Designing a nanobody against ribosomal protein bS20

The target was bS20 from Puia dinghuensis, a protein of the small ribosomal subunit. The site was a largely helical surface, rich in acidic and basic side chains, with a few hydrophobic ones among them.

Target sequence: MANHKATKKDVRQAEKRRDRNRYYGKTTRNAIRDLRAIKEQKEAGEKMPEVASMIDKLAKKGVIHKNKAANLKSKLARKVNSLAAAK

Starting nanobody, a VHH of 126 residues: QVQLVESGGGLVQAGGSLRLSCAASGRTFRIWTMGWFRQAPGKEREIVGAIVSSGRPLYYADSVRGRVTISRDYAQNTVYLQMNSLKPEDTAVYYCAASKRLLTGEYIEPSDFDYWGQGTQVTVSS

Co-folded model of the target and the binder:
Amino acid sequence: MANHKATKKDVRQAEKRRDRNRYYGKTTRNAIRDLRAIKEQKEAGEKMPEVASMIDKLAKKGVIHKNKAANLKSKLARKVNSLAAAK
Amino acid sequence: QVQLVESGGGLVQAGGSLRLSCAASGRTFRIWTMGWFRQAPGKEREIVGAIVSSGRPLYYADSVRGRVTISRDYAQNTVYLQMNSLKPEDTAVYYCAASKRLLTGEYIEPSDFDYWGQGTQVTVSS
Repeated sequence: MANHKATKKDVRQAEKRRDRNRYYGKTTRNAIRDLRAIKEQKEAGEKMPEVASMIDKLAKKGVIHKNKAANLKSKLARKVNSLAAAK
Repeated sequence: QVQLVESGGGLVQAGGSLRLSCAASGRTFRIWTMGWFRQAPGKEREIVGAIVSSGRPLYYADSVRGRVTISRDYAQNTVYLQMNSLKPEDTAVYYCAASKRLLTGEYIEPSDFDYWGQGTQVTVSS
């Protein structure tokens, strides 16, 4: 039986993926926070598709489960729609 | 589409303070990011700082960190750059800029911005 050990290339590639995933996770969380802080429905509605795309990319990259991505988008859509009711 | 008008520039003594204003009008609901740039004579235009339309400061250049604050007034649709402890090397034309994109990278460049103001001169005397 072969004894497995990580190669220098394997370790470097794993660190690169981890750094990239952390970056996308942070930027997407910030985008969600920023969208939730918008008080004007037209502005929030215009920006919603971009944030949804960022969330979808996280799920595609395996950073979050697809169920979490769907839940986040549903909550955001409800939030954006509620701004119209307040007017 | 979007018009940006800077004000508040002028002559100030070293160690002093200035607050620059950028009034935005037009289709401002499309703007995700606002930024302040500056250009000294013979130099390239450089980022000073940026703010997301939500009011969250996004970035400050190392050359001004700790001395400037960028903020937004939603009611007047105005972005401010408060500059303290001014130095002669802060002398430049200061530009307000707006982007339809949510800028999230470490590198913010003039090409990232869709709309620009005319600029306001800041001169810091020793």

Every structure and outcome here was computed, and none has been tested at the bench. Residues are numbered sequentially along each chain, with no antibody numbering scheme.

At the outset, the nanobody's CDR1 lay against target residues K42 to V51, CDR2 reached N30, D34, E43 and K47, and CDR3 touched T27, A31 and E50. Each design added mutations to the incumbent, the best nanobody so far. Mutated residues always belong to the nanobody, and their contact partners to the target.

1. The first design was F29Y+S54R. F29 in CDR1 had packed against K42, E43 and E46, and S54 in CDR2 had hydrogen-bonded to D34. The design was predicted to bind far more weakly than the start. No reliable pose emerged, so neither mutation could be singled out, although both asked the interface to accommodate a larger side chain.

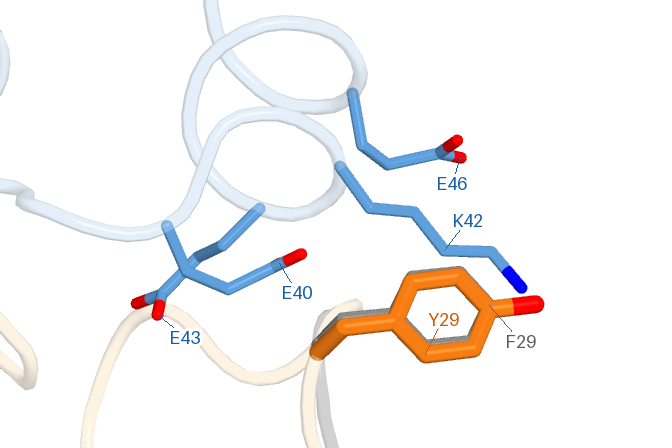
The F29Y mutation near target residues E40, K42, E43 and E46, with the old side chain gray, the new one orange and the target's residues blue. Only one of the repeated predictions is pictured each time, with dashes for its possible hydrogen bonds; the discussion ignores those that don't recur across predictions.

2. S53A+S54N changed two neighboring CDR2 serines, which had hydrogen-bonded to E43 and K47 (S53) and to D34 (S54). Predicted affinity was much lower, and the nanobody could not be placed with confidence. Alanine has no hydroxyl, so the loss of the S53 bonds may have contributed.

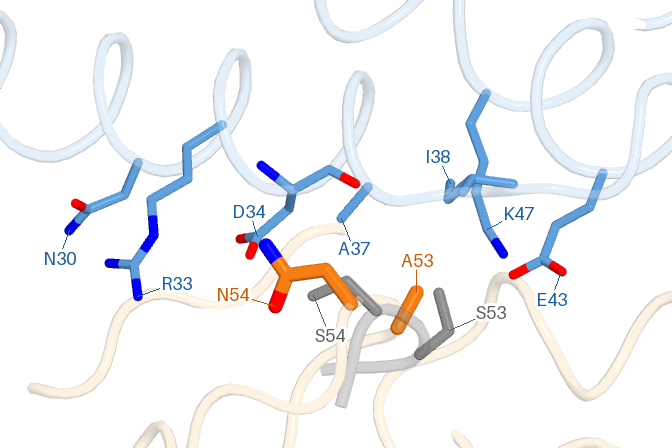
S53A+S54N, with target residues including D34, E43 and K47.

3. In I31Y+T104S, the CDR1 isoleucine had made a backbone hydrogen bond to K47, and the CDR3 threonine had rested on T27. This pair was predicted to bind far more weakly. Its pose was uncertain, and the old contacts offered little explanation, since tyrosine could in principle make the same backbone bond.

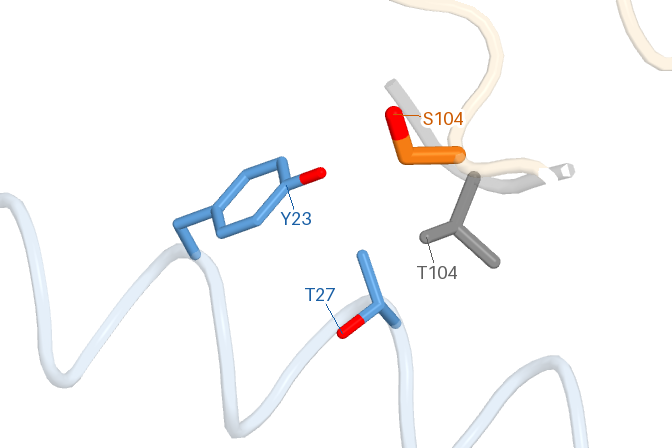
T104S beside target residues Y23 and T27.

4. F29S+I31Y altered both the ring lying on K42, E43 and E46 and the residue whose backbone bonded to K47. Predicted affinity fell steeply, again without a trustworthy pose. Serine would cover much less surface than phenylalanine, but I31Y was common to this design and the previous one and might have harmed both.

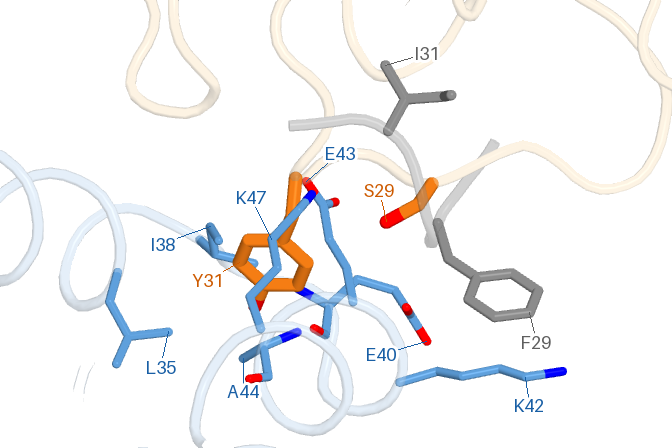
F29S+I31Y, with target residues including K42, E43 and K47.

5. F29K+L102H replaced two hydrophobic residues. F29 had lain on K42, E43 and E46, while L102 in CDR3 had packed on A31 and bonded through its backbone to E50. The design was predicted to bind far more tightly and became the incumbent. K29 kept the old packing and added a salt bridge to E40 and a backbone hydrogen bond to K47. H102 kept the leucine's contacts, reached M54 and hydrogen-bonded to D34. Nearby, the nanobody's W32 gained packing on L35 and traded its bond to E50 for one to the K47 backbone, and its R101 settled against E50. The bonds from S53 to E43 and from S54 to D34 were lost. Both new side chains probably suited the site by offering a surface to pack and a polar group for a carboxylate, though their shares of the gain could not be separated.

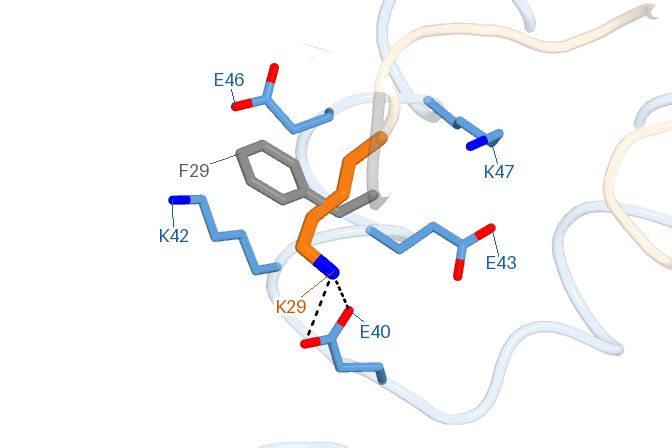
F29K among target residues E40, K42, E43, E46 and K47.

6. K29R+W32L changed the lysine bridging to E40 and the CDR1 tryptophan that lay across D34, L35, K47, E50 and V51. Compared with the new incumbent, predicted affinity was far lower, and no dependable pose was found. Arginine preserved the charge, so suspicion fell more on leucine, which has neither the breadth of the indole ring nor its hydrogen-bond donor.

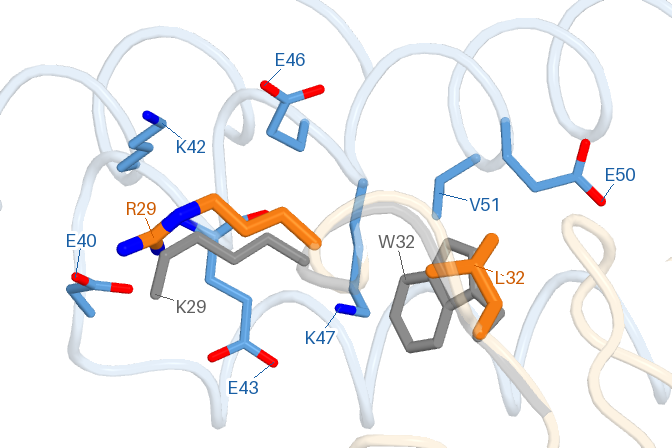
K29R+W32L, with target residues including E40, K47, E50 and V51.

7. T28D+W32N paired a CDR1 threonine that only grazed K47 with the tryptophan spanning D34 to V51. The design was predicted to bind much more weakly, and its pose shifted. D28 found no lasting partner. N32 hydrogen-bonded to K47 and E50 but gave up the packing, and K29 lost E40, K42 and E43. New contacts from the nanobody's S54 to I38, and from its framework R72 and Y74 to E43, did not compensate. Polar bonds seemed a poor substitute for a large ring here.

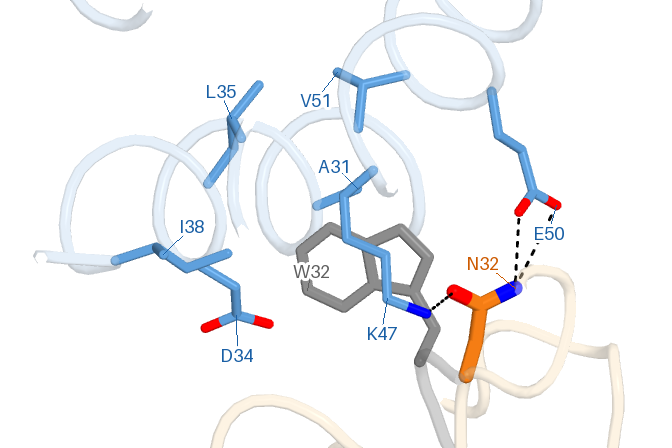
W32N, with target residues including L35, K47, E50 and V51.

8. K29S+W32F again changed the lysine at E40 and the tryptophan over L35 and V51. Predicted affinity was far lower, with no convincing placement on the target. Serine could not form the salt bridge, and phenylalanine could not donate a bond to the K47 backbone, so either loss might have mattered.

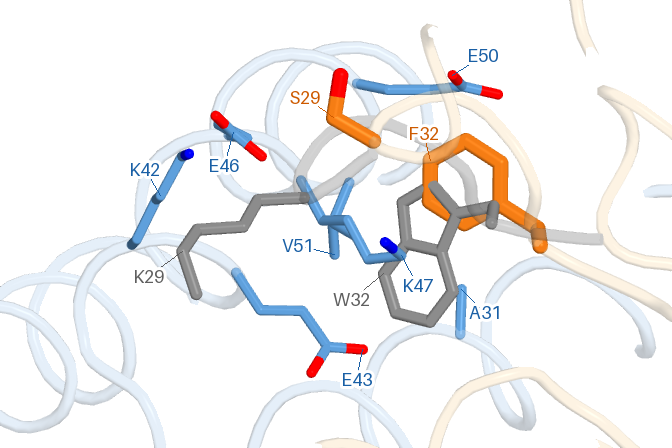
K29S+W32F, with target residues including E43, K47, E50 and V51.

9. K29N+S53E involved the lysine that reached E40, K42, E43 and E46, and a serine now only brushing E43 and K47. This design was predicted to bind more weakly. N29 retained the packing on E46 and the backbone bond to K47 but lost the rest. E53 formed a salt bridge with K47 while sitting close to the like-charged E43, and the nanobody's Y107 picked up R20. Repulsion may have offset the new bridge, leaving the losses at position 29 unpaid.

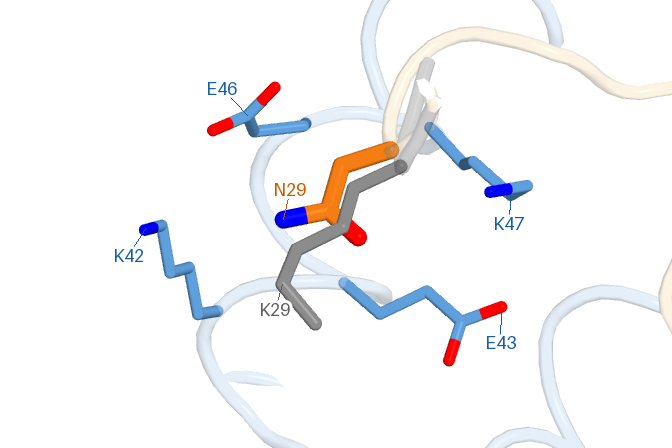
K29N near target residues K42, E43, E46 and K47.

10. In S53T+Y107M, the serine had been at the fringe of E43 and K47, and the CDR3 tyrosine had packed on Y23. Predicted affinity was essentially unchanged, and the incumbent stayed. T53 touched as lightly as serine had, and M107 made no consistent contact, suggesting that the packing on Y23 was dispensable.

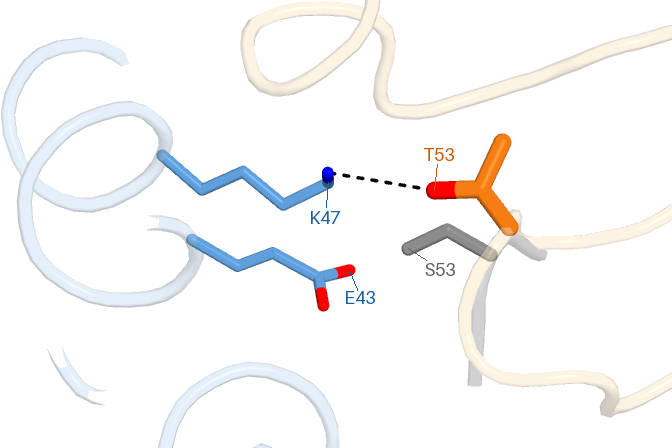
S53T beside target residues E43 and K47.

11. R30W+H102S changed a CDR1 arginine in glancing contact with E46 and K47, and the histidine that packed on A31 and M54 and bonded to D34. The design was predicted to bind far more weakly and had no well-defined pose. Serine was probably too short to do the histidine's work, although the bulky W30 could also have disturbed CDR1.

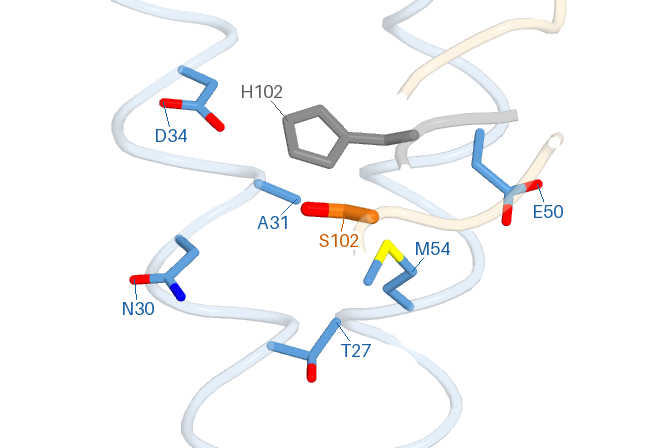
H102S, with target residues including A31, D34, E50 and M54.

12. S54T+R56Y lay entirely in CDR2. S54 had scarcely touched D34, while R56 had formed a salt bridge with D34 but sat near the positive R33. Predicted affinity was higher, and this design became the incumbent. T54 packed on I38, and Y56 packed on D34 and hydrogen-bonded to both R33 and D34. A neutral tyrosine plausibly served these opposite charges better than an arginine that attracted one and repelled the other. Threonine's extra methyl group may have helped too.

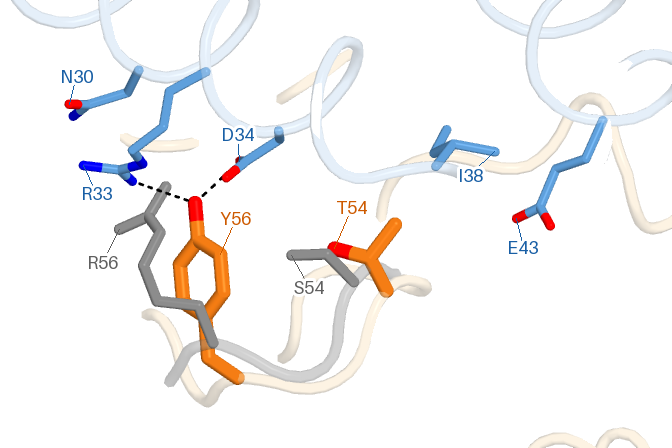
S54T+R56Y, with target residues including R33, D34 and I38.

13. K29S+R101T changed the lysine paired with E40 and the CDR3 arginine resting on E50. The design was predicted to bind far more weakly than the updated incumbent. S29 hydrogen-bonded to E46 and kept the backbone bond to K47, but the salt bridge and packing vanished, and T54 slipped off I38. Because T101 still packed on E50, the contacts pointed mainly to position 29, though both mutations removed positive charge near glutamates.

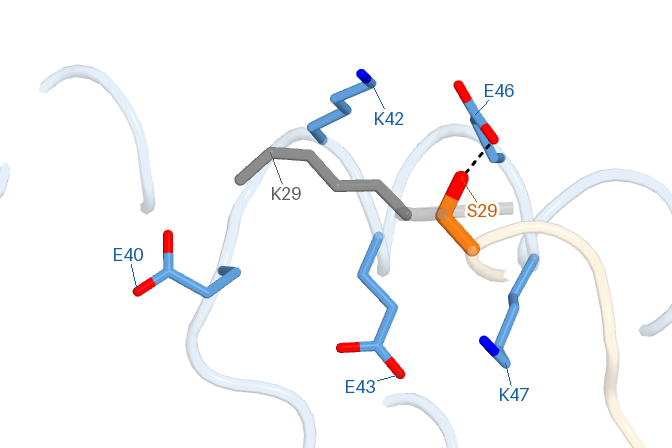
K29S among target residues E40, K42, E43, E46 and K47.

14. R27K+R101S replaced two arginines, one in CDR1 forming a salt bridge with E46 and the other packing on E50. Predicted affinity was lower. K27 held no stable contact, and S101 only skimmed E50. Keeping the charge at position 27 did not keep the bridge, perhaps because it needed arginine's reach and broad guanidinium group.

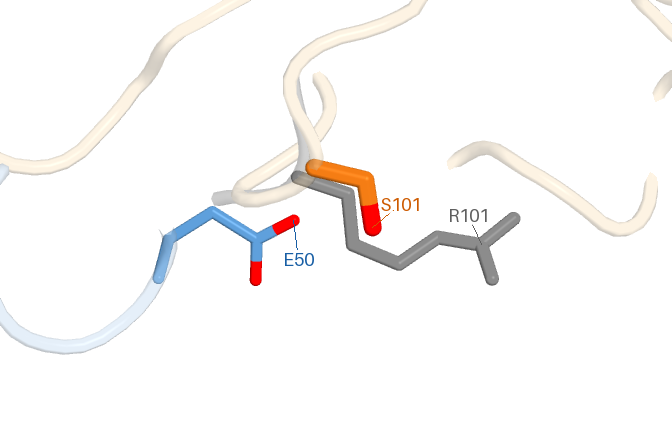
R101S beside target residue E50.

15. K29S+W32F returned, now in the presence of T54 and Y56. As before, K29 had bridged to E40 and W32 had covered L35 and V51. The pair was once more predicted to bind far more weakly, with no credible pose. The revised CDR2 apparently could not make up for these changes in CDR1.

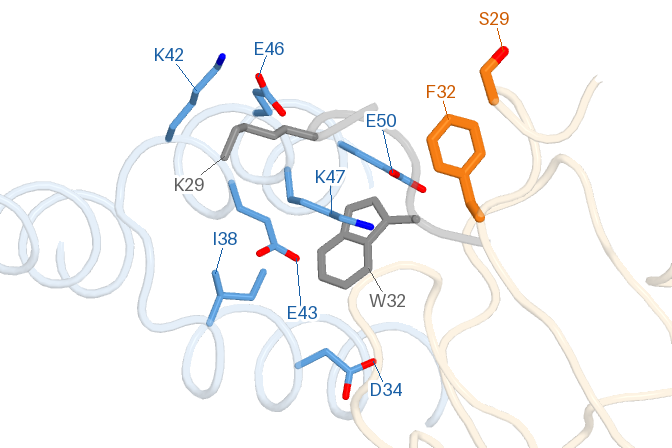
K29S+W32F, with target residues including K42, E43, K47 and E50.

16. In T54Q+G105E, the threonine had packed on I38, and the CDR3 glycine had had no regular partner. Predicted affinity was about the same, so the incumbent was retained. Q54 left I38 to pack on D34 and bond to its backbone, and E105 formed a salt bridge with K26. These gains may have balanced the lost packing, and exposed salt bridges often add little.

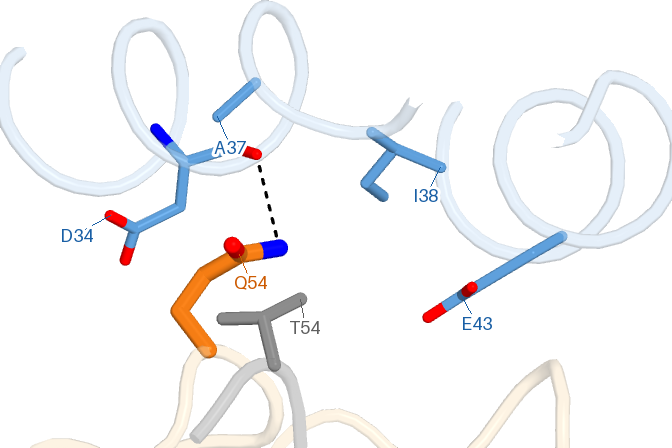
T54Q near target residues D34, A37, I38 and E43.

17. W32F+T104L changed the tryptophan that covered L35 and V51 and bonded to the K47 backbone, along with a threonine just touching T27. The design was predicted to bind much more weakly, and its pose was unresolved. With K29 intact this time, the result strengthened the case that phenylalanine could not stand in for tryptophan, although T104L might have contributed.

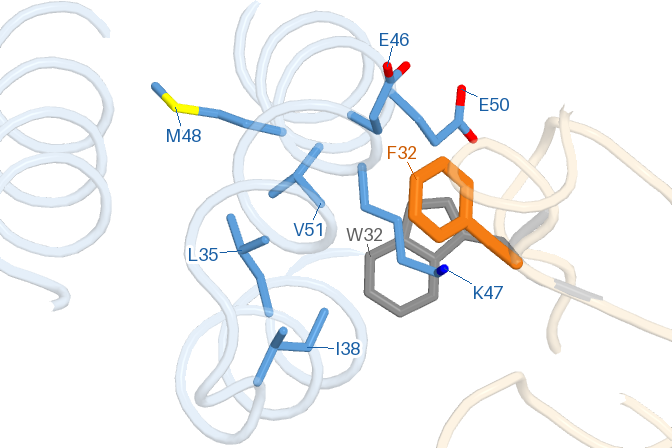
W32F, with target residues including L35, K47, E50 and V51.

The best nanobody overall was design 12, which carried F29K+S54T+R56Y+L102H. It had a confidently modelled interface and was predicted to bind far more tightly than the start.

Final sequence: QVQLVESGGGLVQAGGSLRLSCAASGRTKRIWTMGWFRQAPGKEREIVGAIVSTGYPLYYADSVRGRVTISRDYAQNTVYLQMNSLKPEDTAVYYCAASKRHLTGEYIEPSDFDYWGQGTQVTVSS

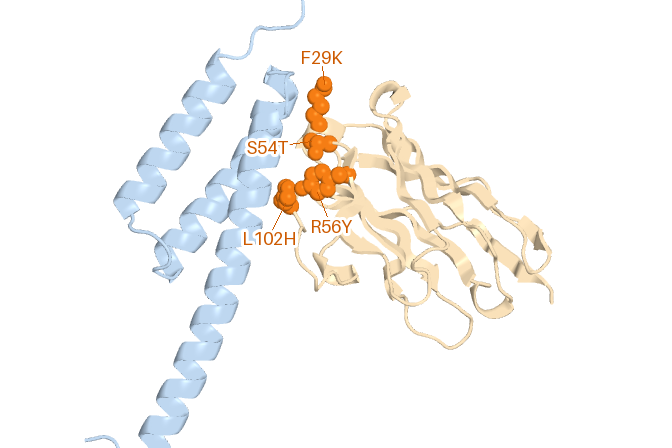
The whole final complex, with the target pale blue, the nanobody pale orange and the side chains that differ from the start as orange spheres.

For this target, the predictions favored side chains that both packed and made a polar bond. In CDR1, that meant tryptophan at 32, covering the target's L35 and V51 and bonding to its K47 backbone, and lysine at 29, lying along K42, E43 and E46 to reach E40. R27 added a bridge to E46, and I31 a backbone bond to K47. In CDR3, the favored residues were histidine at 102, against A31, M54 and D34, and arginine at 101, on E50. In CDR2, they were a neutral tyrosine at 56 for the R33 and D34 pair, and threonine at 54 against I38, with glutamine a plausible alternative.

The predictions argued against shrinking the nanobody's W32, shortening K29 or H102, putting tyrosine at 31, and placing a charge beside a like charge on the target, even where it also made a salt bridge. Conservative change at 53 and substitutions at 105 and 107 appeared to be tolerated. Since all mutations came in pairs, these preferences for single positions remain inferences.